The surface this nanobody covers is mostly helical, with a short stretch of loop at one edge, and it mixes hydrophobic side chains with polar and charged ones. It belongs to a DUF1311 domain-containing protein from the Pseudomonas aeruginosa group.

The target sequence is: MRRLFGLLFLCATANAAEPTFIQKLDGLAAQCAVDGSRKYTEAELALRDHGESSKQYKAALGDAYTAASSCVQVSLPKGRDALRSEALKSPNLKERLADAYAAWVGYMDWLKTPHSWADDGAQKSAYETARNRLQAEIDIQ

The starting nanobody sequence is: DVQLQESGGGLVQAGGSLRLSCAASGSILSFALVGWWRQAPGKEREFVARIFSDGFTQLADSVKGRFTISIDSAENTLALQMNRLKPEDTAVYYCFAFRLGLYWGQGTQVTVSS

Predicted complex (target, then binder):
Amino acid sequence: MRRLFGLLFLCATANAAEPTFIQKLDGLAAQCAVDGSRKYTEAELALRDHGESSKQYKAALGDAYTAASSCVQVSLPKGRDALRSEALKSPNLKERLADAYAAWVGYMDWLKTPHSWADDGAQKSAYETARNRLQAEIDIQ
Amino acid sequence: DVQLQESGGGLVQAGGSLRLSCAASGSILSFALVGWWRQAPGKEREFVARIFSDGFTQLADSVKGRFTISIDSAENTLALQMNRLKPEDTAVYYCFAFRLGLYWGQGTQVTVSS
Repeated sequence: MRRLFGLLFLCATANAAEPTFIQKLDGLAAQCAVDGSRKYTEAELALRDHGESSKQYKAALGDAYTAASSCVQVSLPKGRDALRSEALKSPNLKERLADAYAAWVGYMDWLKTPHSWADDGAQKSAYETARNRLQAEIDIQ
Repeated sequence: DVQLQESGGGLVQAGGSLRLSCAASGSILSFALVGWWRQAPGKEREFVARIFSDGFTQLADSVKGRFTISIDSAENTLALQMNRLKPEDTAVYYCFAFRLGLYWGQGTQVTVSS
């Protein structure tokens, strides 16, 4: 007897599932992107209303950088702990895991400053490539 | 660029239910994760729920057991089923999507009267 209809693929995540290594890294990055984005919107308004040299704009930029940097600082150890745990579980994936983590660290650093979310930053692209390569290695296991 | 559009907000009495929807201009399953944040008057935006492309979900403690997040891949929409609503759930609810960048919808107002 099924507890949830037609959701075994989706239900694996509902009650007992843990996030994958890639999901942990993506989730931490998304949180830090959110923490920064509201403050950078305030900075954009201050730039428009008061100008680039204004105290209001410089303060808003500082607040935005502080919010994003604080999130990154708290998140980096969590990503490292996830790497260590996953490497112990899957030693044959150690190099791909380390590559994805290293690229993720660069991507997290990139998130500290404002970017258009459509921008193709080198750190953004490097993380996408490394995590996709890791996922491909996971899929052939 | 990706566009997200929320719908389904409105006024409801405490204990009632609402279902929010978010339509995406691109494939919703192409994102690493999609979800909902909310912002009450005078407060910072707070996390509500998110779902990853493989169906793994995470909800804020304040809404666990009352809210359900899901993707309808055929309709290319994200949904938030909100049951047993409380006045403290009153907020603007924002759809968001994340794939190496962050995309926000315009928001939909949810008002829960006591």

Residues are numbered sequentially along each chain, not by an antibody scheme. All structures and binding outcomes here are computational estimates, and none has been measured. Each step changes the baseline, meaning the best binder so far. At the outset, the nanobody cannot be placed reliably on the target.

The first step makes the change Leu102Val in CDR3, the binder's third hypervariable loop, where the leucine has no dependable contacts to describe. The modelled interface improves, and the variant becomes the baseline. The nanobody now takes up a defined position, with Val102 against target Ala33 and Val34. A shorter, branched side chain probably fits more easily against this small hydrophobic patch.

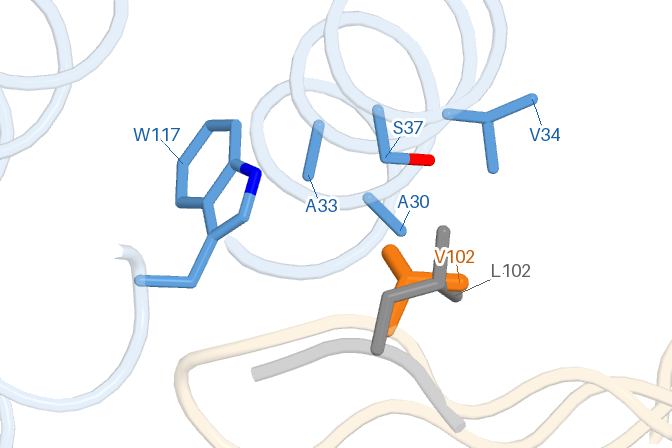
Leu102Val, with the old side chain in gray, the new one in orange, and target Ala30, Ala33, Val34, Ser37 and Trp117 in blue. These views use one predicted model apiece and draw its polar contacts as dashes; the text goes by what most predictions agree on, which may be fewer bonds.

Next, Phe56Tyr in CDR2 and Phe98Tyr in CDR3 each add a hydroxyl to a ring. Phe56 lies along target Ala17, Glu18, Pro19 and Gln23, while Phe98 rests on target Ala29, Ala30, Ala33 and Tyr107. The pair is predicted to diminish binding and is set aside. The binder loses its defined position, perhaps because a hydroxyl is costly to bury in the largely nonpolar surroundings of position 98, although either change could be responsible.

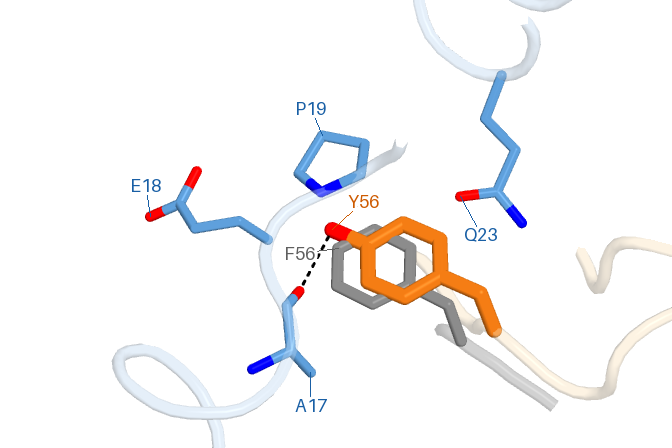
Phe56Tyr beside target Ala17, Glu18, Pro19 and Gln23.

Arg50Leu and Phe52Gln both alter CDR2, where Arg50 grazes target Gly27 and Phe52 leans on target Gln23. The modelled interface deteriorates sharply, so the baseline stands. No reliable arrangement of the complex emerges. Losing the flat ring at position 52 is a plausible cause, but its effect cannot be separated from that of removing the arginine.

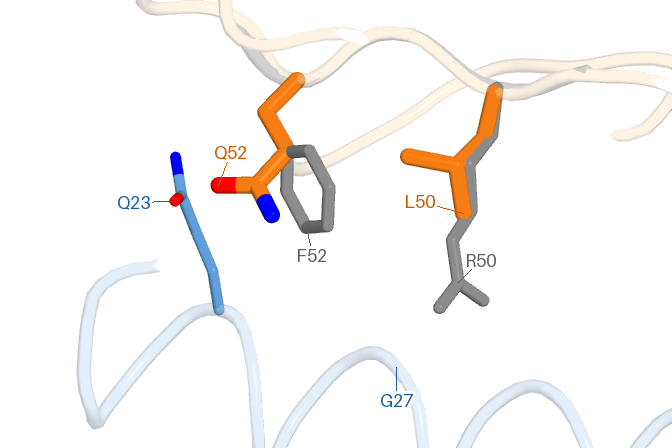
Phe52Gln and Arg50Leu, overlaid on the earlier design's pose, near target Gln23 and Gly27.

Phe56Tyr is now made alone, at the ring that meets target Ala17, Glu18, Pro19 and Gln23. Predicted binding is essentially unchanged, and the baseline keeps phenylalanine. The tyrosine gives up target Ala17, while binder Arg50 settles against target Gly27 and binder Tyr103 against target Trp117. Since this hydroxyl is tolerated, Phe98Tyr is the likelier cause of the setback in the second step.

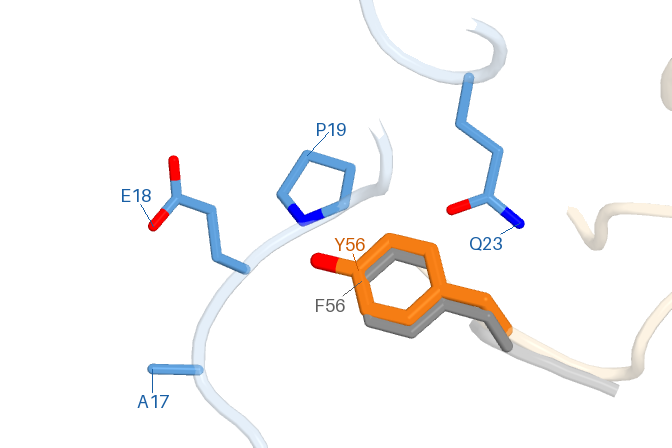
Phe56Tyr with target Ala17, Glu18, Pro19 and Gln23.

Phe52Trp and Phe98Trp enlarge two rings, the first touching target Gln23 and the second target Ala29, Ala30, Ala33 and Tyr107. Together they are predicted to boost binding, and both are carried forward. Trp52 stays on target Gln23, and Trp98 trades target Ala33 for Asp26. Binder Arg50 closes on target Gly27, and binder Leu100 gains a backbone hydrogen bond to target Tyr107. The broader rings may seat the loops more snugly, though neither can be credited alone.

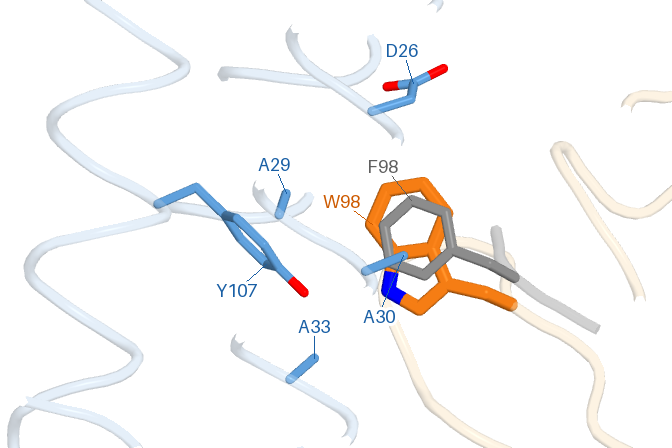
Phe98Trp among target Asp26, Ala29, Ala30, Ala33 and Tyr107.

The same positions then receive Trp52His and Trp98Tyr, replacing one ring against target Gln23 and another against target Asp26, Ala29, Ala30 and Tyr107. A large loss of binding is predicted, and the tryptophans stay. The variant has no trustworthy placement. Smaller, more polar rings probably cover this helix less well, in line with the earlier result involving tyrosine at position 98.

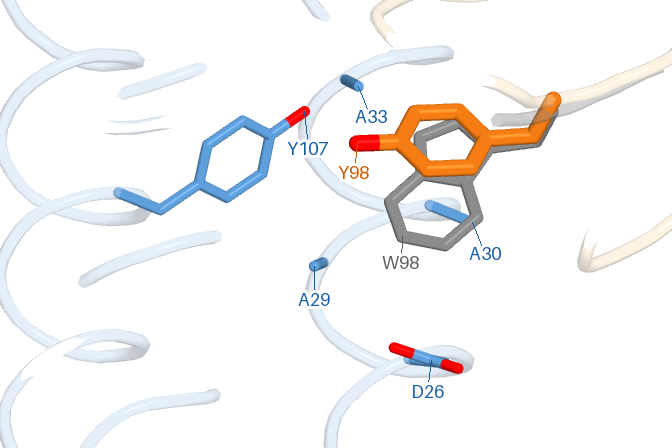
Trp98Tyr, superimposed on the earlier design's pose, with target Asp26, Ala29, Ala30, Ala33 and Tyr107.

Leu100Gly removes a CDR3 side chain that nestles among target Tyr107, Lys124, Tyr127 and Glu128, at the residue making the backbone hydrogen bond to Tyr107. The modelled interface deteriorates severely, and leucine is retained. This single change leaves the binder without a settled position. Leucine probably anchors the loop against the tyrosine rings and the carbon stems of the charged residues, whereas glycine leaves a gap and loosens the backbone.

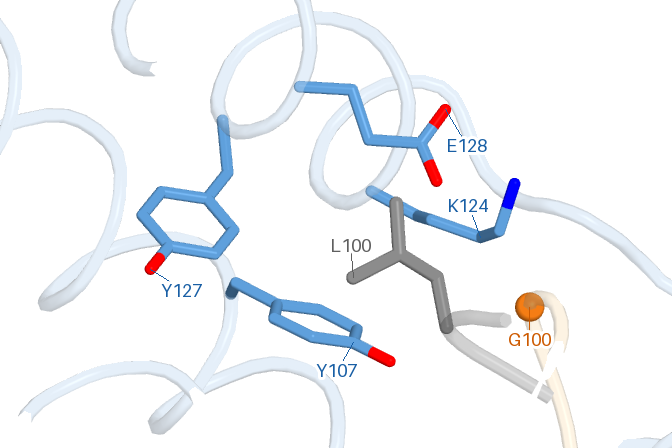
Leu100Gly amid target Tyr107, Lys124, Tyr127 and Glu128.

Another step combines Trp98Phe with Leu100Gly. Both old residues touch target Tyr107, the tryptophan also reaching target Asp26, Ala29 and Ala30, and the leucine target Lys124, Tyr127 and Glu128. The combination is predicted to diminish binding greatly and is dropped. Again the complex is undefined. The glycine alone is enough to do this, so little can be learned about the phenylalanine.

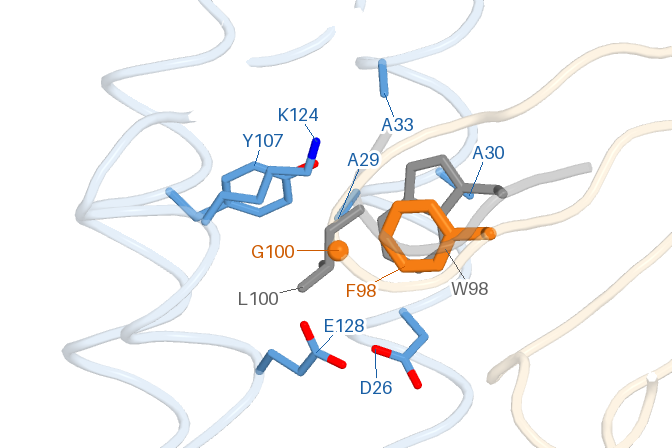
Trp98Phe and Leu100Gly with target residues including Asp26, Ala30, Tyr107, Lys124 and Glu128.

Leu33Arg in CDR1 and Phe96Tyr in CDR3 alter residues that contact target Ala30 and Val34, respectively. The modelled interface deteriorates markedly, leaving the baseline in place. No dependable contacts can be read from the variant. Both changes bring polar groups to nonpolar partners, which probably offer nothing to replace the water those groups must shed.

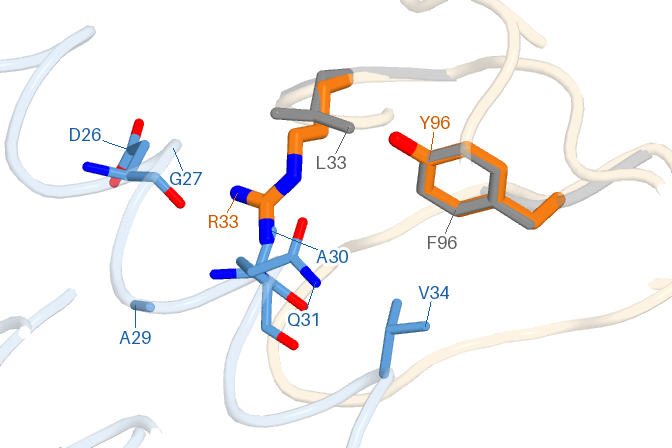
Leu33Arg and Phe96Tyr, laid over the earlier design's pose, near target Asp26, Ala30, Gln31 and Val34.

Leu33Ile reshapes the side chain on target Ala30, and Phe56Tyr accompanies it at the ring beside target Ala17, Glu18, Pro19 and Gln23. This step is predicted to boost binding substantially, and both changes enter the baseline. Ile33 now meets target Asp26, while Tyr56 keeps target Pro19 and Gln23. Binder Trp52 reaches target Gly27 and binder Trp98 hydrogen-bonds to target Tyr107, although framework Trp37 leaves target Gln31. Since Phe56Tyr was neutral on an earlier baseline, the isoleucine may be helping the tryptophans settle, but it is not tested alone.

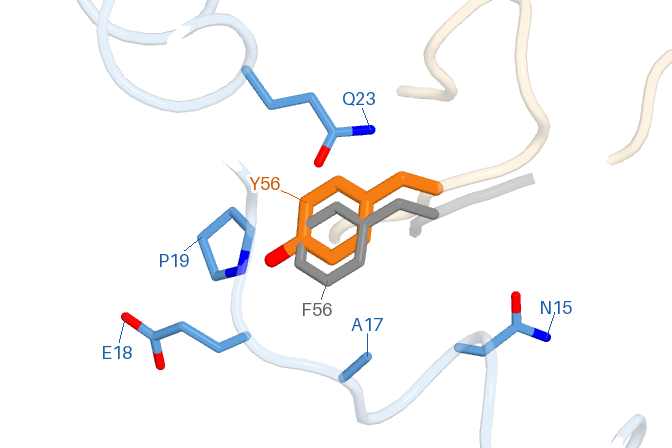
Phe56Tyr near target Asn15, Ala17, Glu18, Pro19 and Gln23.

Tyr56Ile removes the ring on target Pro19 and Gln23, while Leu100Tyr introduces one where leucine meets target Tyr107, Lys124, Tyr127 and Glu128. The modelled interface deteriorates, and neither change is kept. Ile56 touches only target Ala17. Tyr100 retains the backbone hydrogen bond and gains contact and a hydrogen bond with target Arg131, but no longer lies against target Tyr107. Binder Trp52 loses target Gly27 as binder Trp37 regains target Gln31. The added contacts apparently fail to repay the lost packing.

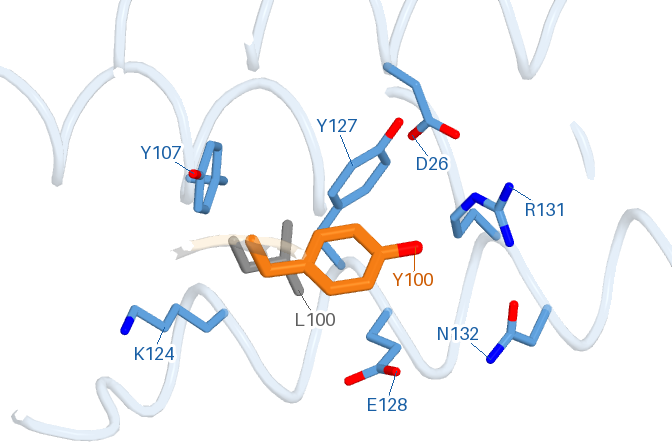
Leu100Tyr with target residues including Tyr107, Lys124, Tyr127, Glu128 and Arg131.

Ala32Ser alters a CDR1 residue that just brushes target Asp26 and Arg131, and Tyr56Phe takes the hydroxyl off the ring on target Pro19 and Gln23. Predicted binding holds about level, so the baseline is unaltered. Ser32 remains as peripheral as the alanine. Phe56 recovers target Ala17 and Glu18 while binder Trp52 loses target Gly27, shifts that may offset each other.

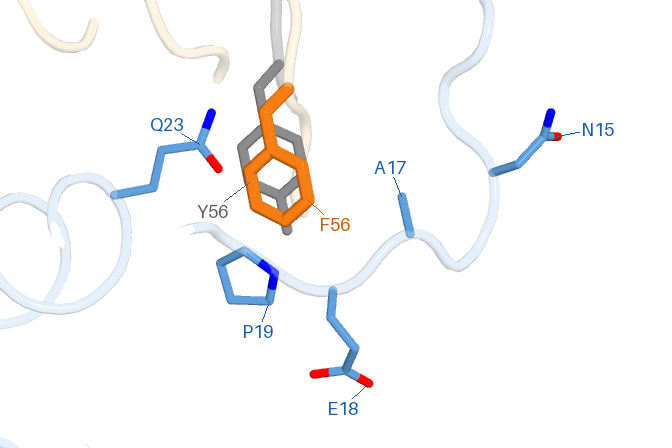
Tyr56Phe alongside target Asn15, Ala17, Glu18, Pro19 and Gln23.

Ala32Ser is next paired with Gly101Asp in CDR3. Both old residues make only glancing contact, Ala32 with target Asp26 and Arg131, and Gly101 with target Trp117 and Lys124. The modelled interface improves, and both changes are adopted. Ser32 adds no evident contact, whereas Asp101 rests against target Lys124 and forms a salt bridge with it. That pairing is the likelier source of the gain, though the step does not isolate it.

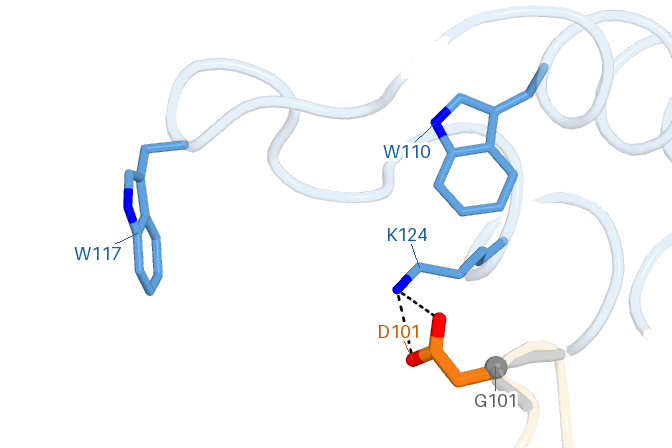
Gly101Asp near target Trp110, Trp117 and Lys124.

In CDR2, Asp54Gly replaces a hydrogen-bond partner of target Gln23, and Tyr56Arg replaces the ring against target Pro19 and Gln23. The modelled interface is about as good as before, and the baseline stays. Gly54 makes no lasting contact, but Arg56 preserves the tyrosine's packing and hydrogen-bonds to target Gln23 and the backbone of target Glu18. These new bonds may compensate for the one removed.

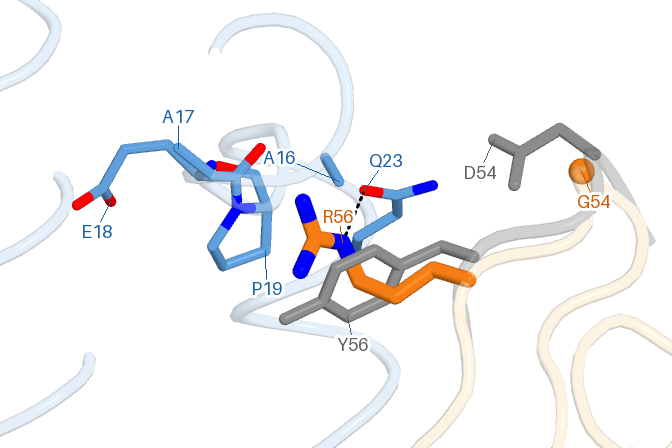
Tyr56Arg and Asp54Gly with target Ala16, Ala17, Glu18, Pro19 and Gln23.

Tyr56Val and Leu100Val shorten two side chains, one on target Pro19 and Gln23, the other among target Tyr107, Lys124, Tyr127 and Glu128. They are predicted to diminish binding steeply and are discarded. Val56 reaches only target Pro19. Val100 keeps the backbone hydrogen bond but loses its packing against both target tyrosines. Valine seems too short at either site, although the share of each in the loss is unknown.

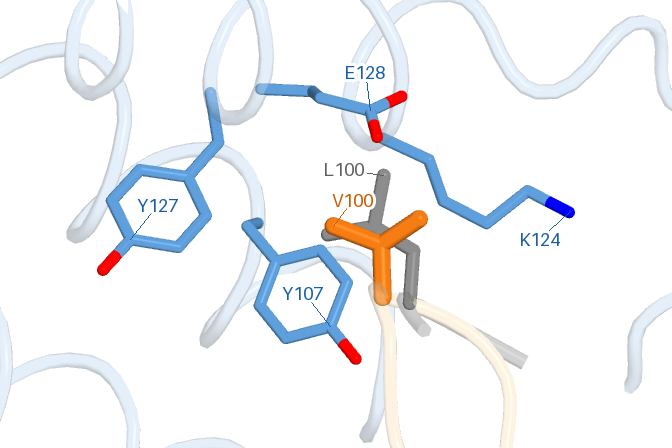
Leu100Val among target Tyr107, Lys124, Tyr127 and Glu128.

Tyr56Leu again varies the contact with target Pro19 and Gln23, while Asp101Ser removes the charge paired with target Lys124. Little difference in binding is predicted, and the baseline is retained. Leu56 keeps both of the tyrosine's partners, and Ser101 hydrogen-bonds to the lysine. This suggests that position 56 does not require a ring, and that a neutral polar group at position 101 can stand in for the salt bridge.

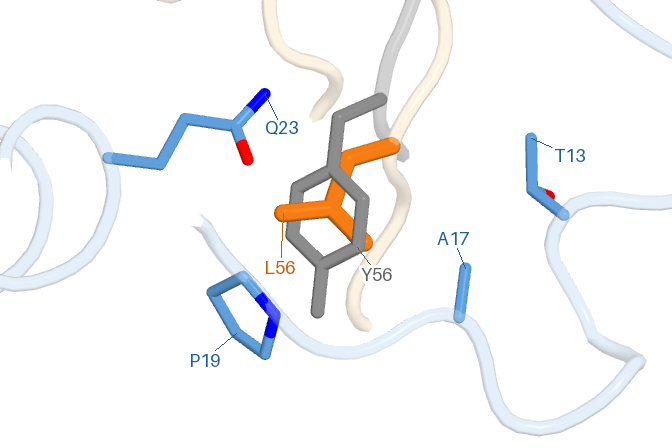
Tyr56Leu beside target Thr13, Ala17, Pro19 and Gln23.

Trp52Leu replaces a CDR2 residue that covers target Gln23 and Gly27 and hydrogen-bonds to the backbone of Gln23. The modelled interface deteriorates greatly, so tryptophan remains. Leu52 keeps only the packing against target Gln23. Binder Tyr56 gains target Glu18, but binder Arg50 loses its hydrogen bond to the backbone of target Gly27, and framework Glu44 loses its salt bridges to target Arg38 and Lys39. Such distant losses suggest that the tryptophan helps orient the whole nanobody.

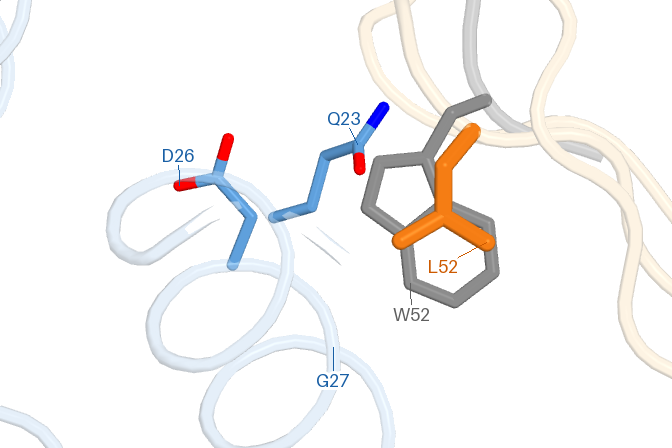
Trp52Leu with target Gln23, Asp26 and Gly27.

The best design overall carries Ala32Ser, Leu33Ile, Phe52Trp, Phe56Tyr, Phe98Trp, Gly101Asp and Leu102Val. Its interface is modelled with confidence, and its predicted binding is far better than that of the starting nanobody.

Its sequence is: DVQLQESGGGLVQAGGSLRLSCAASGSILSFSIVGWWRQAPGKEREFVARIWSDGYTQLADSVKGRFTISIDSAENTLALQMNRLKPEDTAVYYCFAWRLDVYWGQGTQVTVSS

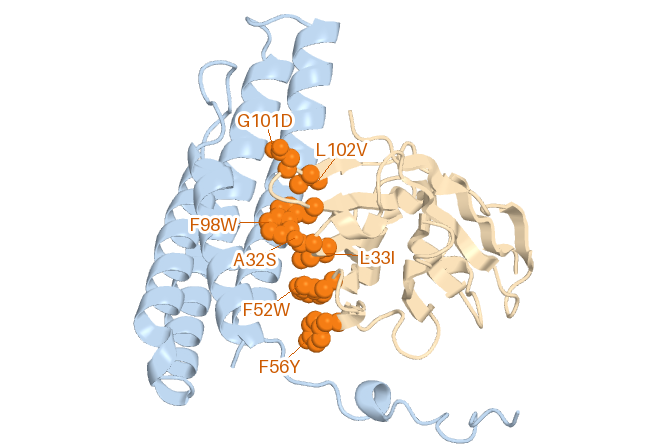
The whole final complex, with the target in pale blue, the binder in pale orange and the side chains that differ from the start as orange spheres.

Against this target, the predictions favor a closely fitted hydrophobic core with polar contacts around it. Binder Trp52 covers target Gln23 and Gly27, binder Trp98 spans from target Asp26, Ala29 and Ala30 to Tyr107, and binder Leu100 fits against target Tyr107 and Tyr127. Compact branched side chains are favored at binder position 102 and probably 33, while binder Trp37, Phe96 and Trp104 join Val102 around target Val34. Outside this core, binder Glu44 pairs with target Arg38 and Lys39, binder Arg99 pairs with target Glu128, and aspartate or serine at position 101 gives target Lys124 a polar partner.

Binder position 56 appears more permissive, accepting phenylalanine, tyrosine, leucine or arginine, all of which reach both target Pro19 and Gln23. The predictions argue most directly against leucine at position 52 and glycine at position 100. With less certainty, because the changes come in pairs, they also disfavor smaller polar residues at 52, tyrosine at 98, valine or tyrosine at 100, valine or isoleucine at 56, and added charge or polarity at 33 and 96.